Researcher: The target is a lysozyme inhibitor LprI family protein from Pantoea, possibly just one domain of it.
Target sequence: MYGSQKKLGEQYAGIVVDTQRNWLKFRDGQCHLEAFAAKEGSNPYDFTTNLCIYRMDTERTAVLKLLPY
Starting antibody Fv, numbered sequentially along each chain: VH: EVQLQQSGPELVKPGASVKMSCKASGYTFTSYYMHWVKQKPGQGLEWIGYIDPENGDTKYNEKFKGKATLTSDKSSSTAYMELSSLASEDSAVYYCAREDNDKFFQYWGQGTLVTVSA VL: NIMMTQSPSSLAVSAGEKVTMSCKSSQSLLDNDFLVYLLAWYQQKPGQSPKLLIYWADFQHSGVPDRFTGSGSGTDFTLTISSVQAEDLAVYYCHQYLRGHTFGGGTKLEIK

A model of the two together, with the target as the first chain:
């Protein structure tokens, strides 16, 4: 667990939460775009969506480790 | 459209076993964990466990080890739960629920009522 | 194991009133790596299966009326209904999915 939200105060914690909220909307939009050519519910759609989410979450987690705490 | 269709109600005697089903449609069955949840009449929700339909791996709430057995069949996109050694405390509605990519339960079956009567 | 405690166990309000209900966990629900709270809220109307309302503590699920909002952090979470309607008669459950799965005991909402 990052204790970063408590260490840097309540204002910082609020910004992190808001930032992740906005990023998650972006992630979902991006992964919808990547899977757009496939029919929803099909195997290609689900595979593309899951790979996109896995890639983006992995990259995002690495970026989040760069945050001060 | 994602749907989880559960098997019908069961009336069973103490000591017997029952096996219920949850047929999935509208998505890739093997890409998402299937969870099972118990609800006794007029009471809250209790997590039983999950199965990974891709490889058959399961995880159980410790309370339900030995009571519940989770299986699935890729070819029919159906998950199953068997309850053994039934007793009155096993009388409940049992739900299947699909884990979303982000681990919460967006899709739920309609529930299977199990009534254990002496 | 993460324990979940909801309060109140039941309440009755008039249509149009604001309702808040509480969910408390025995430990923080923050995902250490992703920095989101792994808490959901479900509505269960009489005779129906649970329906997802809120995930990640404050994300409103698609199609859920705007009057339903989630808030909170750490171990203390709140579901708010800004103007209760007759169809909101239900039991509301919180759900932690950080480690295993645990549901709160539920808050029953009745409309006077």
């Amino acid at each position: 667990m990052y204790g970063s939200q408590k260490k840097l105060g309540e204002q910082y914690a609020g910004i992190v939460v808001d930032t992740q909220r906005n990023w998650l909307k972006f992630r979902d939009g991006q992964c919808h775009l990547e899977a757009f050519a496939a029919k929803e519910g099909s195997n290609p759609y689900d595979f593309t969506t899951n790979l996109c989410i896995y890639r983006m979450d992995t990259e995002r987690t690495a970026v989040l480790k760069l945050l001060p705490y | 459209e994602v749907q989880l269709q559960q098997s019908g109600p069961e009336l069973v005697k103490p000591g017997a076993s029952v096996k219920m089903s949850c047929k999935a449609s509208g998505y890739t069955f093997t890409s998402y964990y299937m969870h099972w949840v118990k609800q006794k009449p007029g009471q809250g929700l209790e997590w039983i466990g999950y199965i990974d339909p891709e490889n058959g791996d399961t995880k159980y709430n410790e309370k339900f080890k030995g009571k519940a057995t989770l299986t699935s069949d890729k070819s029919s996109s159906t998950a199953y739960m068997e309850l053994s050694s039934l007793a009155s405390e096993d009388s409940a509605v049992y739900y299947c629920a699909r884990e979303d990519n982000d681990k919460f339960f967006q899709y739920w079956g309609q529930g299977t009522l199990v009534t254990v009567s002496a | 194991n993460i324990m979940m405690t909801q309060s109140p166990s039941s309440l009755a309000v008039s249509a149009g009133e604001k309702v808040t209900m509480s969910c408390k966990s025995s430990q923080s629900l923050l995902d250490n790596d992703f920095l989101v709270y792994l808490l959901a809220w479900y509505q269960q109307k009489p005779g129906q299966s649970p329906k997802l309302l809120i995930y990640w503590a404050d994300f409103q699920h698609s199609g859920v009326p705007d009057r339903f909002t989630g808030s909170g952090s750490g171990t203390d979470f709140t579901l708010t209904i800004s103007s209760v309607q007759a169809e909101d008669l239900a039991v509301y459950y919180c759900h932690q999915y950080l480690r295993g799965h645990t549901f709160g005991g539920g808050t029953k909402l009745e409309i006077k």
What is the site like?

Modeller: It is mostly helical. Target L24 lies near the charged R21 and R27, V16 and L64 offer hydrophobic surface, and N43, D46 and N50 form a polar patch. All structures and outcomes here are computed, with no experimental test behind them.

Researcher: If the starting design, our first baseline, acquires heavy-chain Y27K and light-chain F59V, which way does binding move?

Modeller: Sharply downward, the prediction says. Heavy-chain Y27 in CDR-H1 only grazes target G41 and D46, while light-chain F59 in CDR-L2 rests against target R21 and L24. Valine may be too short to cover them, but the variant has no reliable pose to show this.

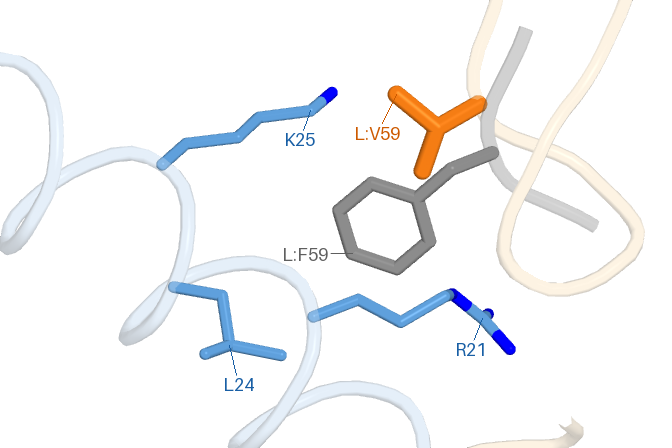
Light-chain F59V by target R21, L24 and K25, with the old side chain gray, the new one orange and target residues blue. Dashes in these pictures mark polar contacts in a single prediction; a bond that most other predictions lack is treated as absent in the text.

Researcher: Are light-chain Y37F and F59R harmful or helpful?

Modeller: Very harmful to predicted binding, with no dependable placement. Light-chain Y37 in CDR-L1 merely brushes target Q5. Arginine at 59 would bring positive charge near target R21. Both substitutions there remove the aromatic ring, which may matter, though neither comes alone.

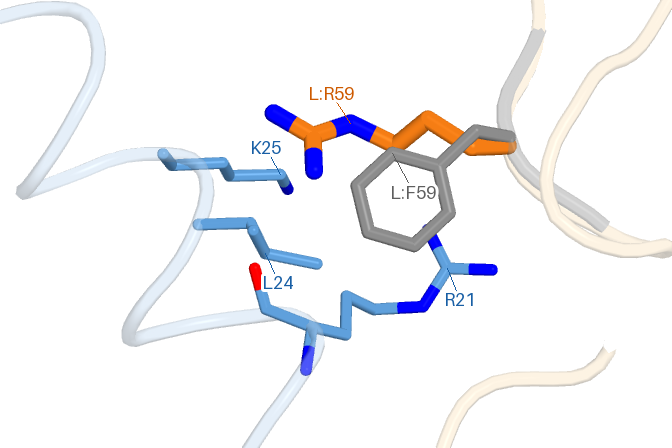
Light-chain F59R overlaid on the baseline pose, by target R21, L24 and K25.

Researcher: How do you rate heavy-chain Y27L with light-chain N32S?

Modeller: As strongly harmful in the model, which cannot settle on a pose. Light-chain N32 in CDR-L1 just skims target M1 and Y2, and heavy-chain Y27 is equally peripheral, so contacts don't explain the drop.

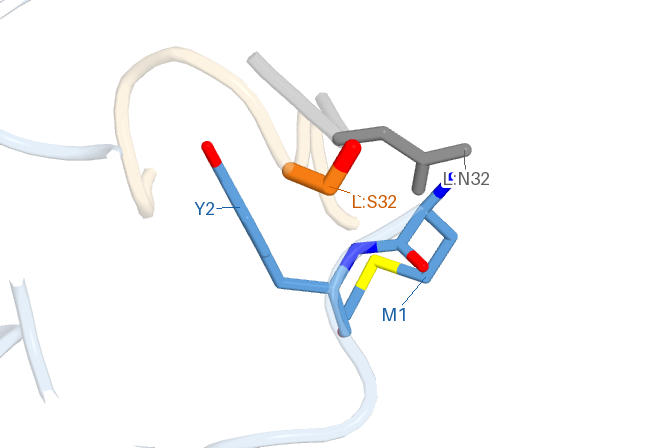
Light-chain N32S overlaid on the baseline pose, by target M1 and Y2.

Researcher: Does binding get worse or better with light-chain D33L and D58L?

Modeller: Much worse, by prediction. Light-chain D33 in CDR-L1 grazes target T61 and L64, while D58 in CDR-L2 makes a salt bridge and a backbone hydrogen bond with target R21. Leucine cannot pair with that charge, a plausible cost, though no trustworthy pose emerges.

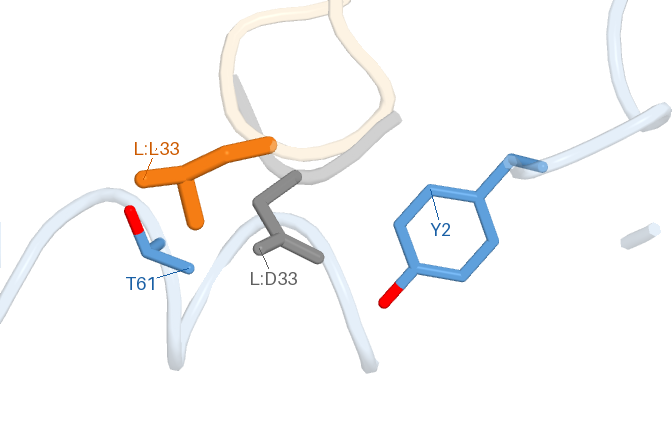
Light-chain D33L overlaid on the baseline pose, by target Y2 and T61.

Researcher: Suppose the baseline acquires light-chain F34L and V36I. Where does binding go?

Modeller: Upward, the model expects. In CDR-L1, leucine at 34 keeps the backbone hydrogen bond to target Q20 and the packing against W23, D57 and R60, but gives up L24. Isoleucine, one carbon larger than valine, now presses on target L24, which V36 only brushed. Heavy-chain Y32 also gains packing and a hydrogen bond with target D46, and light-chain D33 settles against target T61. The pair may simply fit this surface better, and both mutations join the baseline.

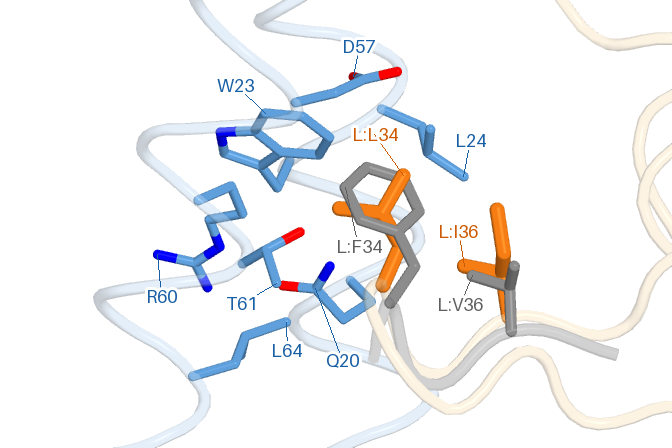
Light-chain F34L and V36I among target Q20, W23, L24, D57 and R60.

Researcher: Is heavy-chain D102F with light-chain D33L helpful or harmful?

Modeller: Severely harmful, as computed, leaving no credible pose. Heavy-chain D102 in CDR-H3 forms a salt bridge with target R27, despite lying near the like charges of target D28 and D57. Phenylalanine would remove both attraction and repulsion. Light-chain D33, now against target T61, changes too, so the cause is unresolved.

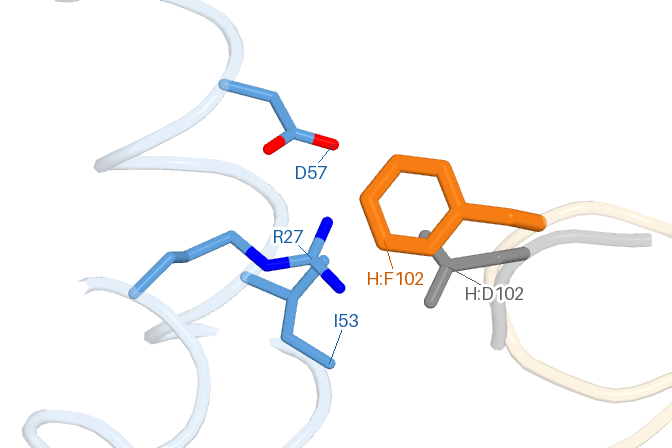
Heavy-chain D102F overlaid on the baseline pose, by target R27, I53 and D57.

Researcher: What is your rating of light-chain L30P with L34M?

Modeller: Very harmful, the model suggests, and it cannot place the variant reliably. Light-chain L30 has no stable target contact, but proline could distort CDR-L1. Flexible methionine might also fit less snugly than leucine against target W23, D57 and R60.

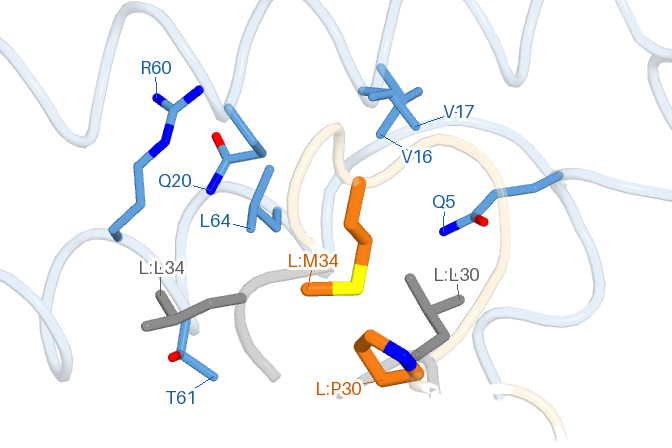
Light-chain L34M and L30P overlaid on the baseline pose, near target Q5, V16, Q20 and R60.

Researcher: Is binding worse or better with heavy-chain Y32F and light-chain D58H?

Modeller: Far worse in the prediction, with no convincing pose. Heavy-chain Y32 in CDR-H1 lies against target D46 and hydrogen-bonds to it. Phenylalanine lacks its hydroxyl, and histidine lacks the negative charge that light-chain D58 offers target R21. Either loss could matter.

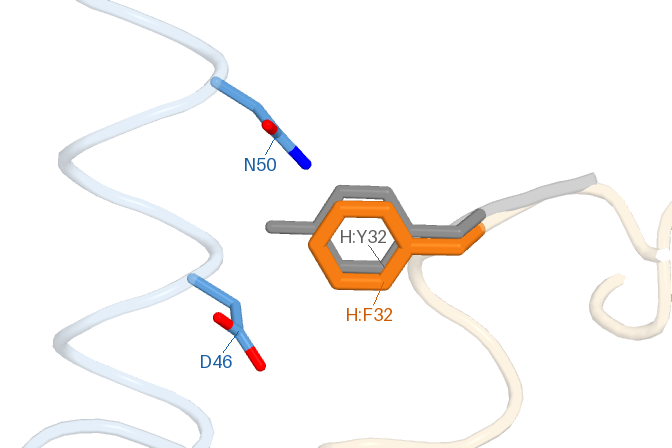
Heavy-chain Y32F overlaid on the baseline pose, by target D46 and N50.

Researcher: If those positions instead acquire heavy-chain Y32P and light-chain D58A, which way does binding move?

Modeller: Steeply downward, by computation, again without a usable pose. Proline offers target D46 neither ring face nor hydroxyl, and alanine cannot form the bridge to target R21. Three variants lacking that aspartate now fare badly, though each carries a second mutation.

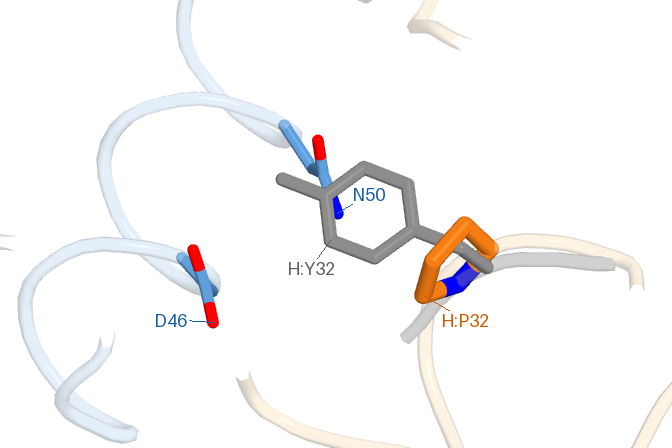
Heavy-chain Y32P overlaid on the baseline pose, by target D46 and N50.

Researcher: Do heavy-chain E54G and N55S harm or help?

Modeller: They help predicted binding, and both enter the baseline. These CDR-H2 positions hold no lasting contact with the target before or after, so contacts don't explain the gain. Altered loop flexibility or the loss of a negative charge might contribute.

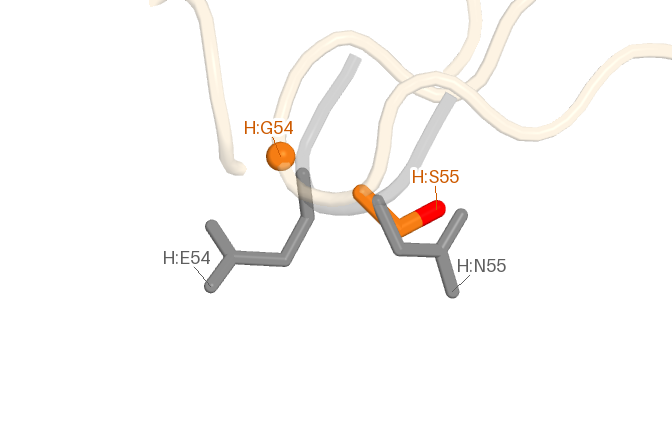
Heavy-chain E54G and N55S, with no target residue near enough to draw.

Researcher: Rate heavy-chain D52N with N101S.

Modeller: Beneficial, according to the model, so both are carried forward. Heavy-chain 52 in CDR-H2 loses a charge and still makes no stable target contact. In CDR-H3, the smaller serine keeps the hydrogen bond to target N50 but stops packing against target I53, while heavy-chain Y32 gains packing on target N50. That trade may help, but neither mutation is isolated.

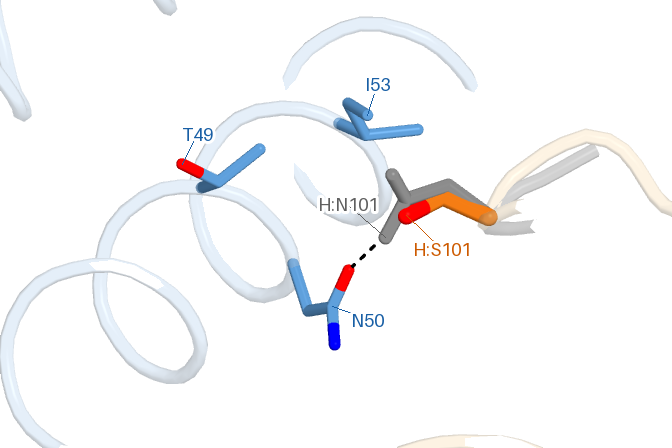
Heavy-chain N101S by target T49, N50 and I53.

Researcher: Does binding get worse or better with light-chain L34F and L35I?

Modeller: Worse, by prediction. The restored phenylalanine regains target L24 and keeps its other contacts. Isoleucine at 35 retains target V16 but swaps L64 for V17, and light-chain D33 loses target T61. I infer that the two leucines seat CDR-L1 better against the helix bearing T61 and L64.

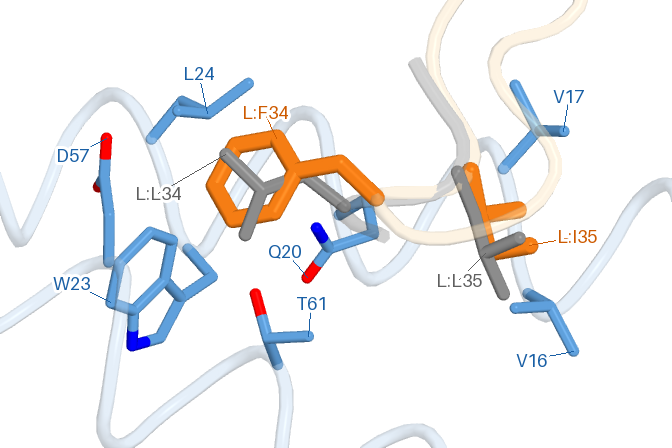
Light-chain L34F and L35I among target V16, V17, Q20, W23 and L24.

Researcher: Imagine the baseline gains heavy-chain Y32D and light-chain L30F. Where does binding go?

Modeller: Downward, in the model. Aspartate loses the tyrosine's hydrogen bond and packing with target D46, whose charge it shares, and only grazes target N50. Light-chain 30, which by now rests on target Y2, moves to M1. Heavy-chain T28 picks up target F47 and heavy-chain S31 gains a backbone hydrogen bond with target N50, apparently without compensating.

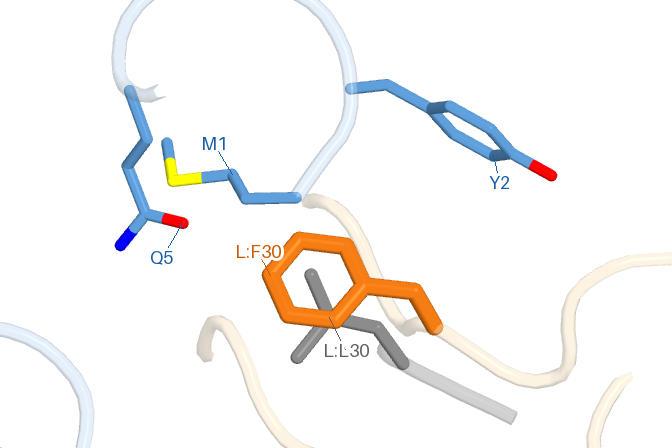
Light-chain L30F by target M1, Y2 and Q5.

Researcher: Are light-chain L30G and Y37K harmful or helpful?

Modeller: Highly harmful to modelled binding. Both positions lose touch with target Y2, and the pose shifts. Heavy-chain Y33, N52 and D57 form hydrogen bonds with target E40, but heavy-chain T28 loses its packing on target N43 and its hydrogen bonds to target D46. Hydrophobic bulk near target Y2 may help hold the orientation.

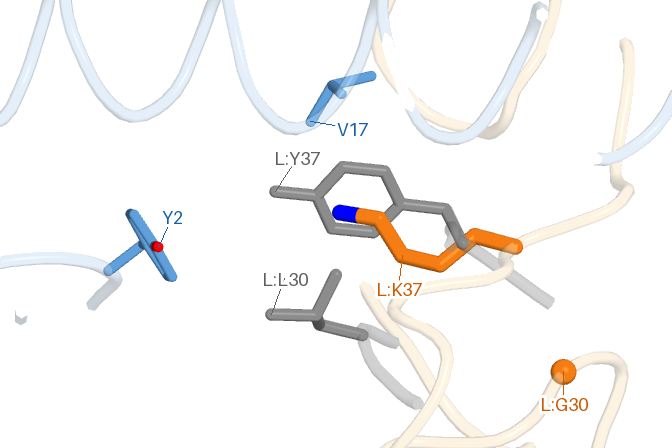
Light-chain Y37K and L30G by target Y2 and V17.

Researcher: How would you rate heavy-chain S31K with Y32H?

Modeller: As very harmful, on the prediction. Lysine packs against target D46, which serine only skimmed, but forms no salt bridge. Histidine loses the tyrosine's hydrogen bond to target D46 and its packing on D46 and N50. It may lack the reach, and no other replacement tried offers that long, hydroxyl-tipped ring either.

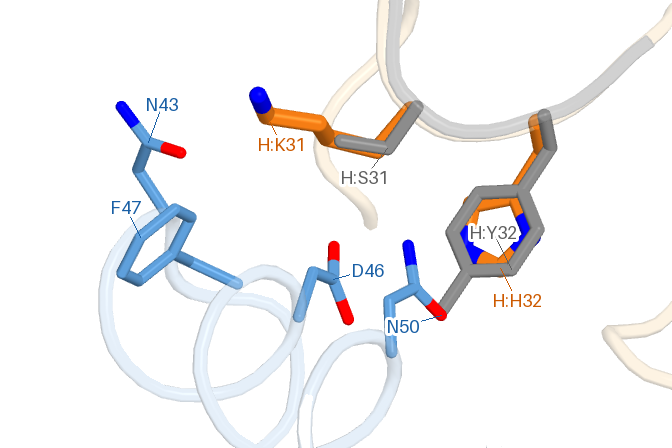
Heavy-chain S31K and Y32H by target N43, D46, F47 and N50.

Researcher: Is binding worse or better with heavy-chain T28H and light-chain S28L?

Modeller: Most likely neither, the model says, so the baseline stays. Histidine in CDR-H1 keeps the packing on target N43 and D46 and the backbone hydrogen bond to D46, but loses the side-chain one, while heavy-chain S31 gains packing on target D46. Leucine in CDR-L1 settles on target Y2 as light-chain L30 leaves it. The exchanges may cancel.

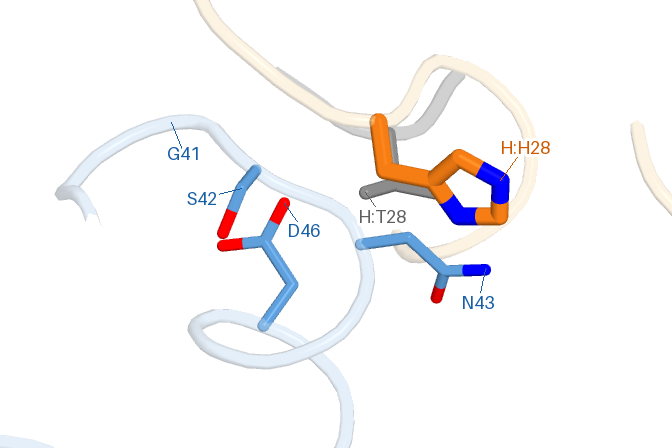
Heavy-chain T28H by target G41, S42, N43 and D46.

Researcher: If the baseline acquires heavy-chain G26R and light-chain Y37W, which way does binding move?

Modeller: Probably nowhere; predicted binding stays about flat, and neither is kept. Arginine in CDR-H1 only brushes target G41, as glycine does. The larger tryptophan packs against target Y2, which tyrosine merely grazes, without evident benefit.

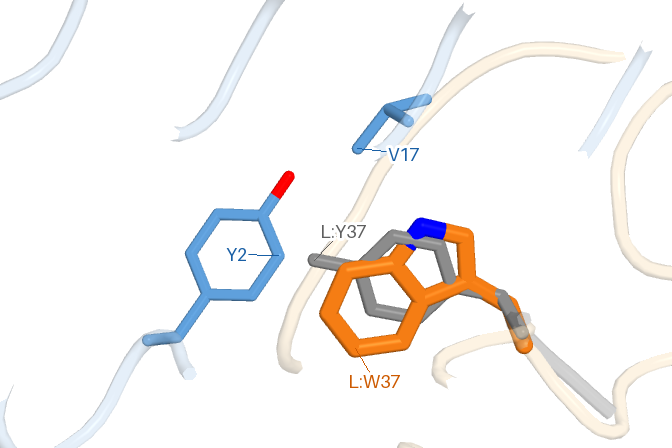
Light-chain Y37W by target Y2 and V17.

Researcher: Which design is best overall?

Modeller: The one carrying light-chain F34L and V36I with heavy-chain D52N, E54G, N55S and N101S. Its predicted binding is far better than the start's, with moderate confidence in the interface.
Final sequence: VH: EVQLQQSGPELVKPGASVKMSCKASGYTFTSYYMHWVKQKPGQGLEWIGYINPGSGDTKYNEKFKGKATLTSDKSSSTAYMELSSLASEDSAVYYCAREDSDKFFQYWGQGTLVTVSA VL: NIMMTQSPSSLAVSAGEKVTMSCKSSQSLLDNDLLIYLLAWYQQKPGQSPKLLIYWADFQHSGVPDRFTGSGSGTDFTLTISSVQAEDLAVYYCHQYLRGHTFGGGTKLEIK

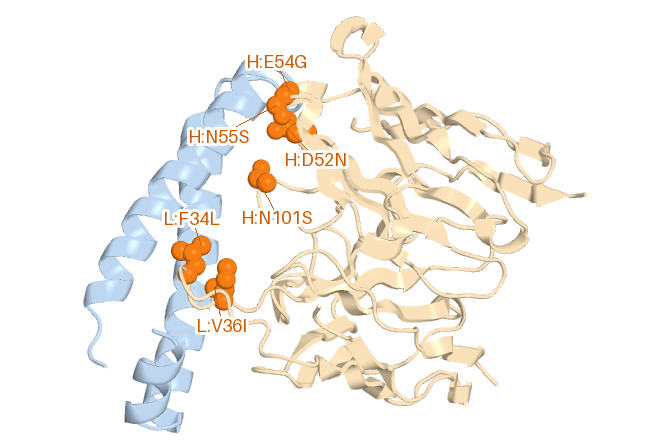
The final complex, target pale blue and binder pale orange, with side chains that differ from the start as orange spheres.

Researcher: What does this target want from a binder?

Modeller: The predictions favor a hydrophobic light-chain core: L34 against target W23, D57 and R60, L35 against target V16 and L64, and I36, W56 and F59 around target L24. They favor aspartates at light-chain 58 and heavy-chain 102, paired with target R21 and R27. At the polar patch, they favor hydroxyl-bearing side chains, with heavy-chain T28 and Y32 bonding to target D46 and S101 to target N50, although position 28 also tolerates histidine. Uncharged residues at heavy-chain 52, 54 and 55 accompany gains without stable contact.

They argue against removing those salt bridges, replacing heavy-chain Y32 or light-chain F59, or stripping the hydrophobic side chains near target Y2, while extra bulk at the rim shows no gain. Since every variant pairs two mutations, each single-position preference remains an inference.